# Mutating a minibinder against an archaeal DUF1937 family protein

Target, an archaeal DUF1937 family protein: MTTYADKLITEDILDRMEKKWPTIAGQSKSKKSKSKIEYLAIPYMHENKFIMEFRAMVSDVISADLMKQGRLIYAPISACHHIAVKYGLPRDWEFWAAMDEEFIKACGKVLVITLKGWKESTGVTAEIKLAKKYGIPIEYIDPEPYIKL

Starting minibinder: MISERLLFLILFIIFVYERFKRLYGTINEQDKKNFIEFAEEFLEAHGNSDKKEAIKFIRKIIER

Co-folded model of the target and the binder:
Amino acid sequence: MTTYADKLITEDILDRMEKKWPTIAGQSKSKKSKSKIEYLAIPYMHENKFIMEFRAMVSDVISADLMKQGRLIYAPISACHHIAVKYGLPRDWEFWAAMDEEFIKACGKVLVITLKGWKESTGVTAEIKLAKKYGIPIEYIDPEPYIKL
Amino acid sequence: MISERLLFLILFIIFVYERFKRLYGTINEQDKKNFIEFAEEFLEAHGNSDKKEAIKFIRKIIER
């Protein structure tokens, strides 16, 4: 019987988060402006799986920091990396492109994380091209402060 | 004495290893080779002069 105990633990965690993060919850209620969601583009695909894991971790860390500042972040790598590994999905741009294009069309800004390899990344290159196609502004973020702490 | 900066880089590398183990479930010998390769490239790219000593320490941790 794990359901009841899991429910109590989950409710306690959510209550503590609400007490620590009330401003973030309030900010999500803006309804009439253009989208404020910012799409986080980071190089991901690599032959060395540990480099992919590192890149996913950097996506998480940067997303968390931006979210703490009250920014509204969608990071496709953070959202999908574990799904792709656990359920055997392809990890290349070609497989994810249709979904990611829809998010880029809907977002208000694309954040390009200039992590080593970003210029050679098929995914990042495509995401920049899509942002330009749809007139979505691009901001470049240096990941080094998050790695050199 | 390992600098605070080098210690952080080593811990970051070890955290990547632990994330991998948790997600993939197992670490085979090829995975260990790929991890050391990652660790070497990470230390080279992120600016430390004691790469060899850091790698020796990391090898001991993953081989235990």

All structures and binding changes here are computed predictions, not measurements.

## Phe12 to Ile

Q: Binder Phe12, in helix 1, rests on target Phe54 and Met57. How does Ile compare?

A: The modelled interaction gets stronger, and this variant becomes the current lead. Ile12 keeps target Phe54 and trades Met57 for Trp21 and Ile147, suggesting that a branched side chain fits this hydrophobic patch better.

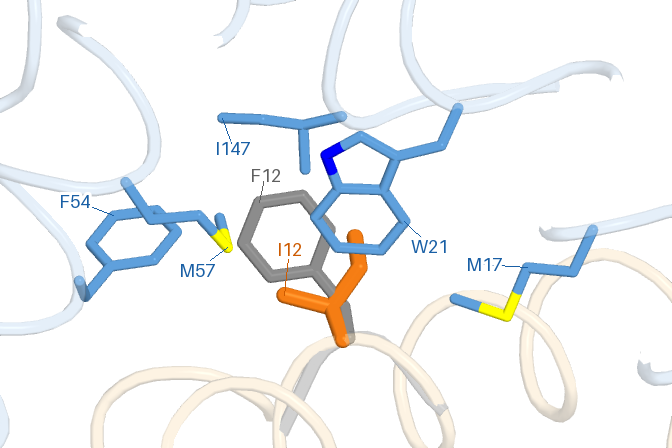
Phe12 to Ile near target Trp21, Phe54 and Ile147, with the old side chain gray, the new orange and target residues blue. The close-ups each come from a single predicted structure, whose polar contacts are dashed; the description keeps to bonds found in a majority of the models.

## Arg5 to Phe, Leu7 to Asp, Tyr17 to Asn, Leu23 to Lys

Q: In helix 1, Leu23 lies against target His81, His82, Val85 and Lys86. Arg5 touches target Lys148, Tyr17 grazes target Phe50, and Leu7 has no partner. What follows?

A: The modelled interaction becomes much weaker. The binder shifts, Lys23 pairs with target Glu53, and the other new residues make no lasting contact. Losing leucine's nonpolar packing may contribute.

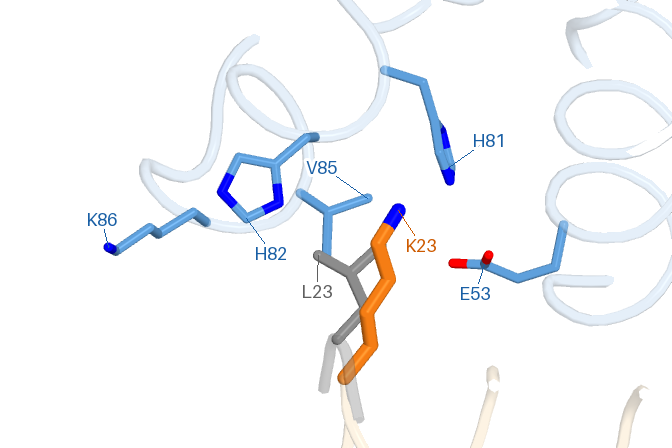
Leu23 to Lys with target Glu53, His81, His82 and Val85.

## Phe8 to Arg

Q: Phe8, in helix 1, contacts target Trp21, Ile147, Lys148 and Leu149. What does Arg do?

A: Predicted binding is about unchanged, so the current lead stays. Arg8 retains only target Leu149, implying that the ring's other contacts matter little.

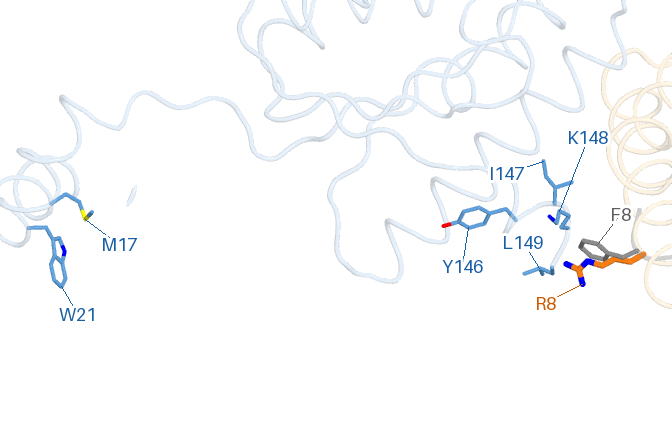
Phe8 to Arg with target Trp21, Ile147 and Leu149.

## Arg5 to Tyr, Phe8 to Arg, Ile27 to Val, Asn34 to Gln

Q: In helix 2, Asn34 touches target Phe50, and its backbone hydrogen-bonds to target Asn48. Arg5 and Phe8 meet the target's tail, while loop residue Ile27 is unengaged. What happens?

A: A stronger modelled interaction carries all four mutations forward. Gln34 adds hydrogen bonds to the target backbone at Glu47 and Lys49, and binder Asp31 gains a salt bridge to that lysine. Tyr5 and Arg8 lack steady contacts, and Val27 brushes target Phe50. Glutamine's longer reach is a plausible cause, though untested alone.

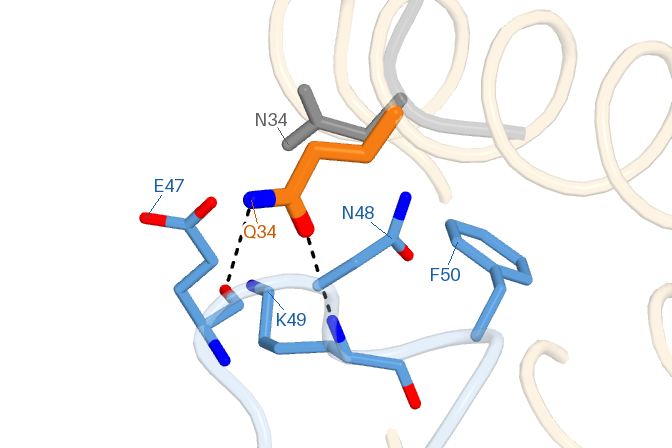
Asn34 to Gln with target Glu47 through Phe50.

## Phe15 to Glu, Phe35 to Ala, Ala45 to Asp, His46 to Met

Q: Phe35, in helix 2, touches target Phe50, and loop residue His46 meets target Glu144 and Ile147. Phe15 and Ala45 currently lack partners. How does this variant fare?

A: The modelled interaction strengthens, making this the current lead. Glu15 reaches target Met57, Ala35 and Tyr17 lie against target Phe50, and Glu44 pairs with target Lys116. Asp45 and Met46 stay unengaged. No single mutation can be credited.

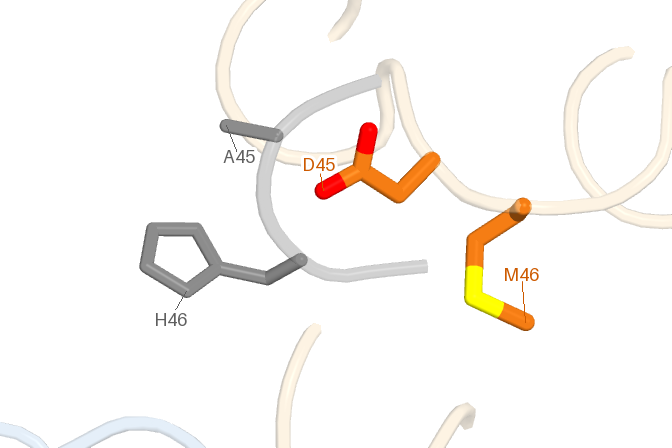
His46 to Met and Ala45 to Asp, with no target residue close enough to draw.

## Leu9 to Phe, Ile12 to Val, Leu23 to Tyr, Phe38 to Ile

Q: Phe38, in helix 2, covers target Phe50, Ile51 and Phe54. Leu9 skims the target's tail, Ile12 meets its Phe54 and Ile147, and Leu23 its His81–Lys86 patch. What results?

A: Predicted binding weakens sharply. Ile38 loses both target phenylalanines, Val12 loses target Ile147, and Tyr23 leaves target Val85 and Lys86. Phe9 remains marginal. Reduced hydrophobic packing probably explains the drop.

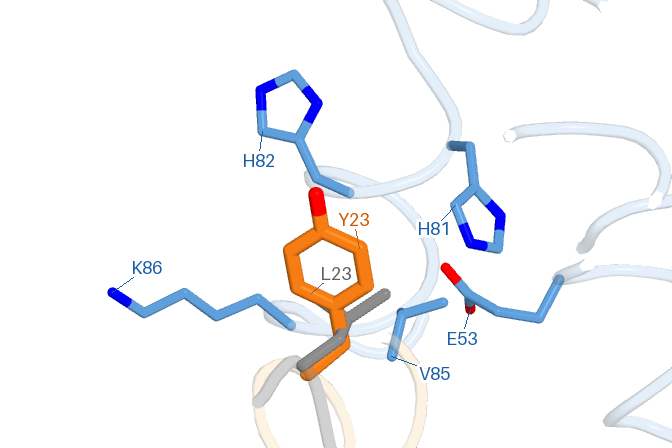
Leu23 to Tyr with target Glu53, His81 and His82.

## Phe20 to Glu

Q: Phe20, in helix 1, leans on target Lys49 and Phe50. How does Glu compare?

A: This mutation alone makes the modelled interaction far weaker. Glu20 forms a salt bridge with target Lys49 but sits near target Glu53. Repulsion and the missing ring likely outweigh the new bridge.

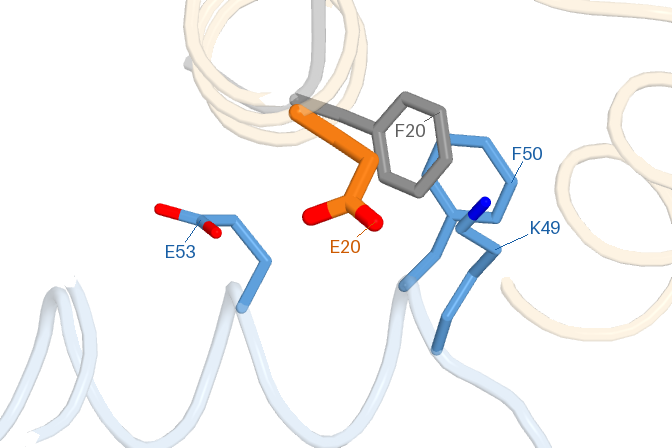
Phe20 to Glu with target Lys49, Phe50 and Glu53.

## Tyr5 to Ile, Phe20 to Tyr, Leu23 to Asn, Phe38 to Leu

Q: Tyr5 now touches target Lys148, Phe20 and Phe38 share target Phe50, and Leu23 covers the target's histidine patch. What is the effect?

A: The modelled interaction is much weaker. Tyr20 preserves its contacts, but Ile5 disengages, Leu38 loses target Phe54, and Asn23 exchanges its patch for a hydrogen bond to target Glu53. That bond seems a poor substitute for packing.

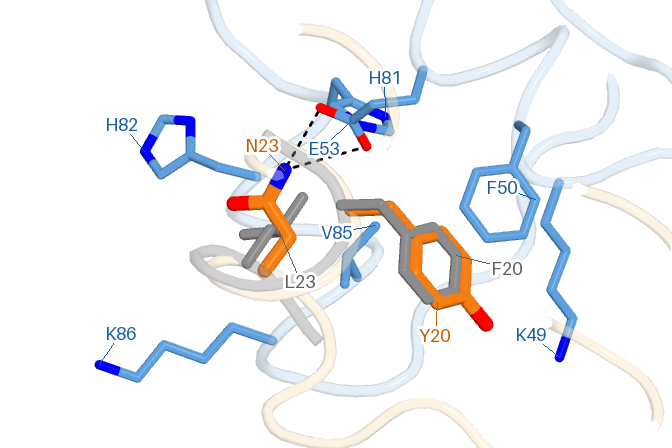
Leu23 to Asn and Phe20 to Tyr with target Phe50, Glu53 and Val85.

## Ala35 to Tyr, Phe38 to Trp, Glu41 to Ala, Phe42 to Trp

Q: Along helix 2, Ala35 and Phe38 meet target Phe50, Phe42 meets target Phe54, and Glu41 pairs with target Lys116. What changes?

A: Predicted binding falls steeply. The larger rings keep the old contacts, and Asp45 takes over the salt bridge that Ala41 loses. Crowding is possible, but the contacts do not explain the result.

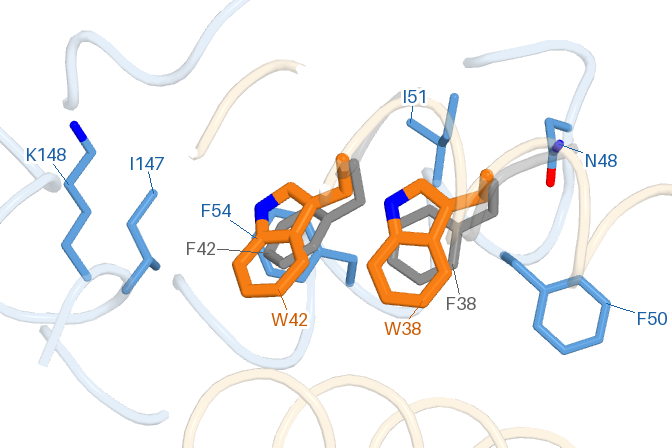
Phe38 to Trp and Phe42 to Trp with target Phe50, Phe54 and Ile147.

## Tyr5 to Leu, Arg19 to Val, Leu23 to Gln, Phe38 to His

Q: Arg19, in helix 1, forms salt bridges with target Glu53 and Asp60. Tyr5, Leu23 and Phe38 touch the target's tail, histidines and phenylalanines, respectively. What follows?

A: The modelled interaction gets weaker. Val19 loses both bridges, His38 loses target Phe54, and Leu5 keeps target Lys148. Gln23 swaps packing for hydrogen bonds to target Glu53 and His81, apparently too little compensation.

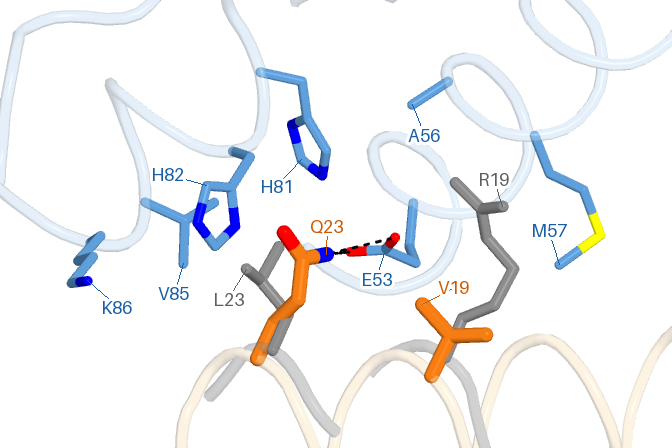
Leu23 to Gln and Arg19 to Val with target Glu53, Met57 and His81.

## Arg19 to His, Leu23 to Phe, Glu37 to Ile, Phe42 to Val

Q: Arg19 bridges the target's acids, Leu23 covers its histidines, Glu37 grazes its Asn48, and Phe42 touches its Phe54. How does this variant fare?

A: It is far weaker in the model. His19 only hydrogen-bonds to target Glu53, Phe23 keeps just target His82 and Val85, and Val42 disengages. Ile37 remains peripheral. Losses of charge pairing and packing probably add up.

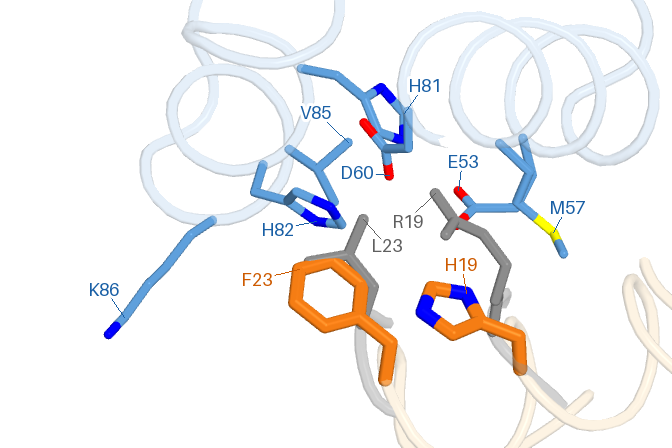
Leu23 to Phe and Arg19 to His with target Glu53, Asp60 and His82.

## Glu37 to Asp

Q: Glu37, in helix 2, brushes target Asn48. What does a shorter acid do?

A: The modelled interaction holds about level, and the mutation is not kept. Asp37 makes the same glancing contact, suggesting that length matters little here.

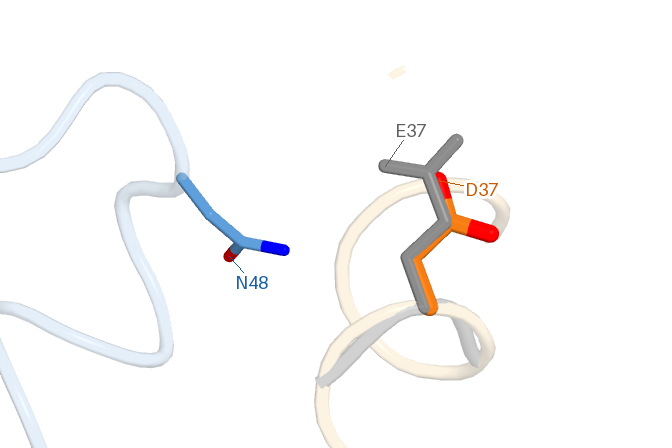
Glu37 to Asp with target Asn48.

## Arg8 to Phe, Arg19 to Asn, Tyr24 to Val, Phe42 to Glu

Q: Tyr24, in helix 1, touches target Lys49 and Val85 and hydrogen-bonds to target Arg91. Arg8 now meets the target's Leu149, Arg19 its acids, and Phe42 its Phe54. What happens?

A: A much weaker modelled interaction results. Asn19 forms no salt bridges, Val24 loses the hydrogen bond, and Glu42 hardly reaches target Phe54. Phe8 lies along the target's tail, seemingly without offsetting these losses.

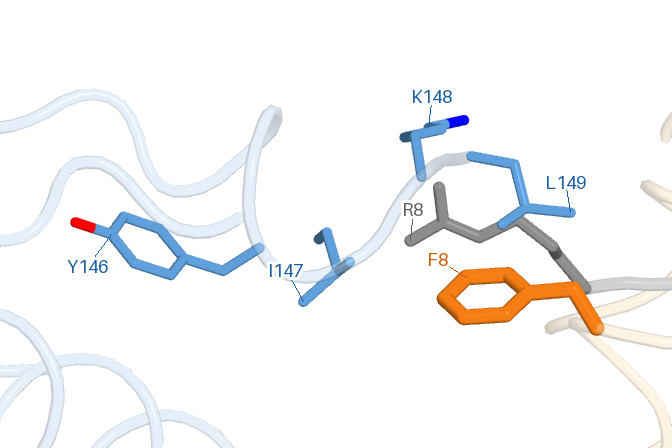
Arg8 to Phe with target Tyr146 through Leu149.

## Glu15 to Ser, Val16 to Ile, Ala35 to Met, Phe38 to Ser

Q: Val16, in helix 1, nestles among target Phe50, Glu53, Phe54 and Met57. Glu15 shares that Met57, and Ala35 and Phe38 that Phe50. What results?

A: Predicted binding is greatly weakened. Ile16 and Met35 retain their partners, while Ser15 scarcely reaches its own. Ser38 hydrogen-bonds to target Asn48 but loses Ile51 and Phe54, and binder Ile12 also loses its packing. The hydrophobic cluster may be loosening.

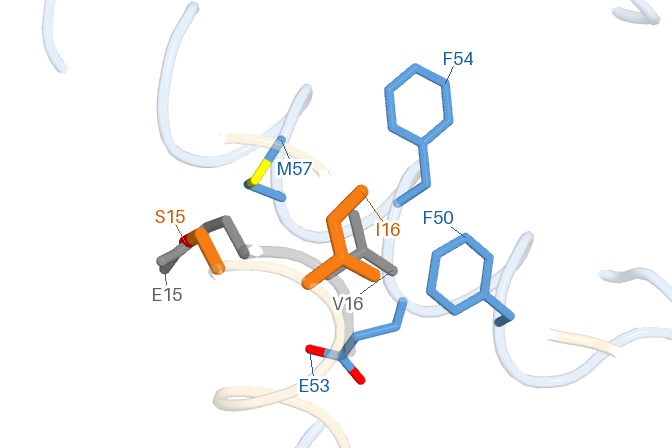
Val16 to Ile and Glu15 to Ser with target Phe50, Phe54 and Met57.

## Tyr24 to Pro, Glu37 to Asp, Lys52 to Pro, Lys60 to Glu

Q: Tyr24 bonds to target Arg91 and Glu37 skims target Asn48, while Lys52 and Lys60, in binder helix 3, lack target contacts. What is the effect?

A: The modelled interaction weakens severely. Pro24 touches only target Lys86, and binder Leu23 loses both target histidines. The other new residues gain no contacts. Both prolines may distort their helices.

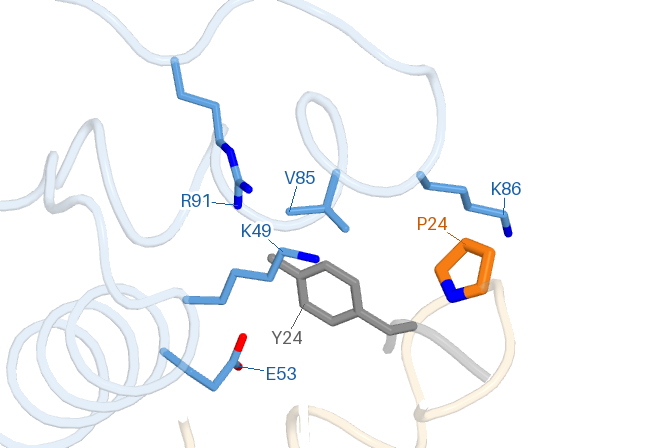
Tyr24 to Pro with target Lys49, Lys86 and Arg91.

## Glu15 to Asp, Val16 to Phe, Arg19 to Gln, Glu44 to Met

Q: Glu15 and Val16 touch target Met57, Arg19 pairs with target Glu53 and Asp60, and loop residue Glu44 with target Lys116. What follows?

A: Much weaker binding is predicted. Phe16 keeps valine's partners, but the other three lose steady contact. Missing salt bridges are a likely contributor.

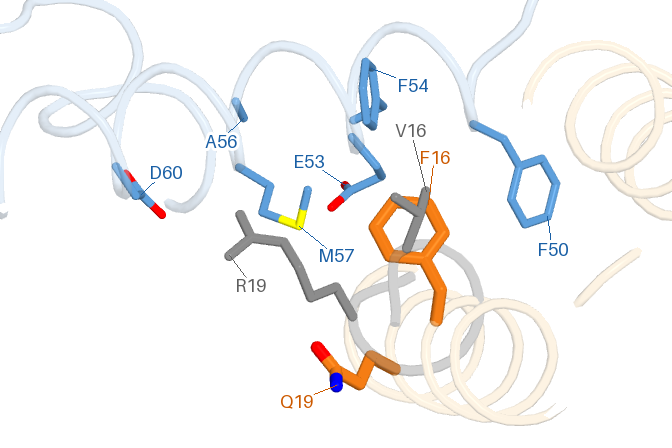
Val16 to Phe and Arg19 to Gln with target Glu53, Met57 and Asp60.

## What the predictions favor

The best design, with a far stronger modelled interaction than the start: MISEYLLRLILIIIEVYERFKRLYGTVNEQDKKQAIEFAEEFLEDMGNSDKKEAIKFIRKIIER

It carries Arg5 to Tyr, Phe8 to Arg, Phe12 to Ile, Phe15 to Glu, Ile27 to Val, Asn34 to Gln, Phe35 to Ala, Ala45 to Asp and His46 to Met.

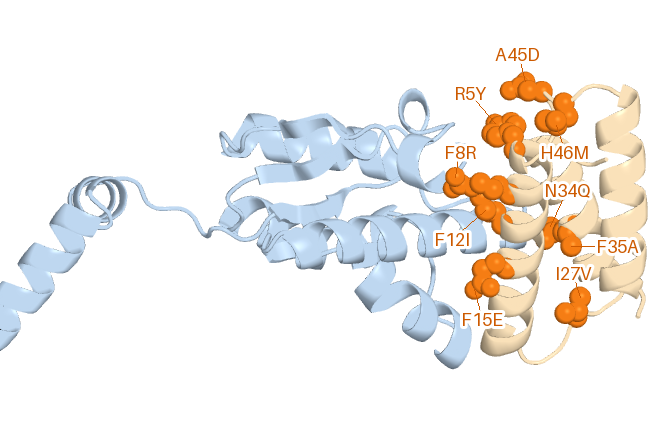
The final complex, with the target pale blue, the binder pale orange and mutated side chains as orange spheres.

The predictions favor a fitted hydrophobic face, with binder Ile12, Val16, Phe20, Phe38 and Phe42 around target Phe50 and Phe54, and Leu23 on the target's His81–Lys86 patch. They also favor polar side chains with reach: Arg19 to target Glu53 and Asp60, Tyr24 to target Arg91, and Gln34 to the target backbone. Binder positions 8 and 37 tolerate the single mutations tried.

The clearest thing to avoid is Glu at binder position 20. Every variant replacing Arg19, Leu23, Tyr24, Phe38 or Phe42 is also predicted to be weaker, as is the one with prolines in its helices, although these mutations always come with others.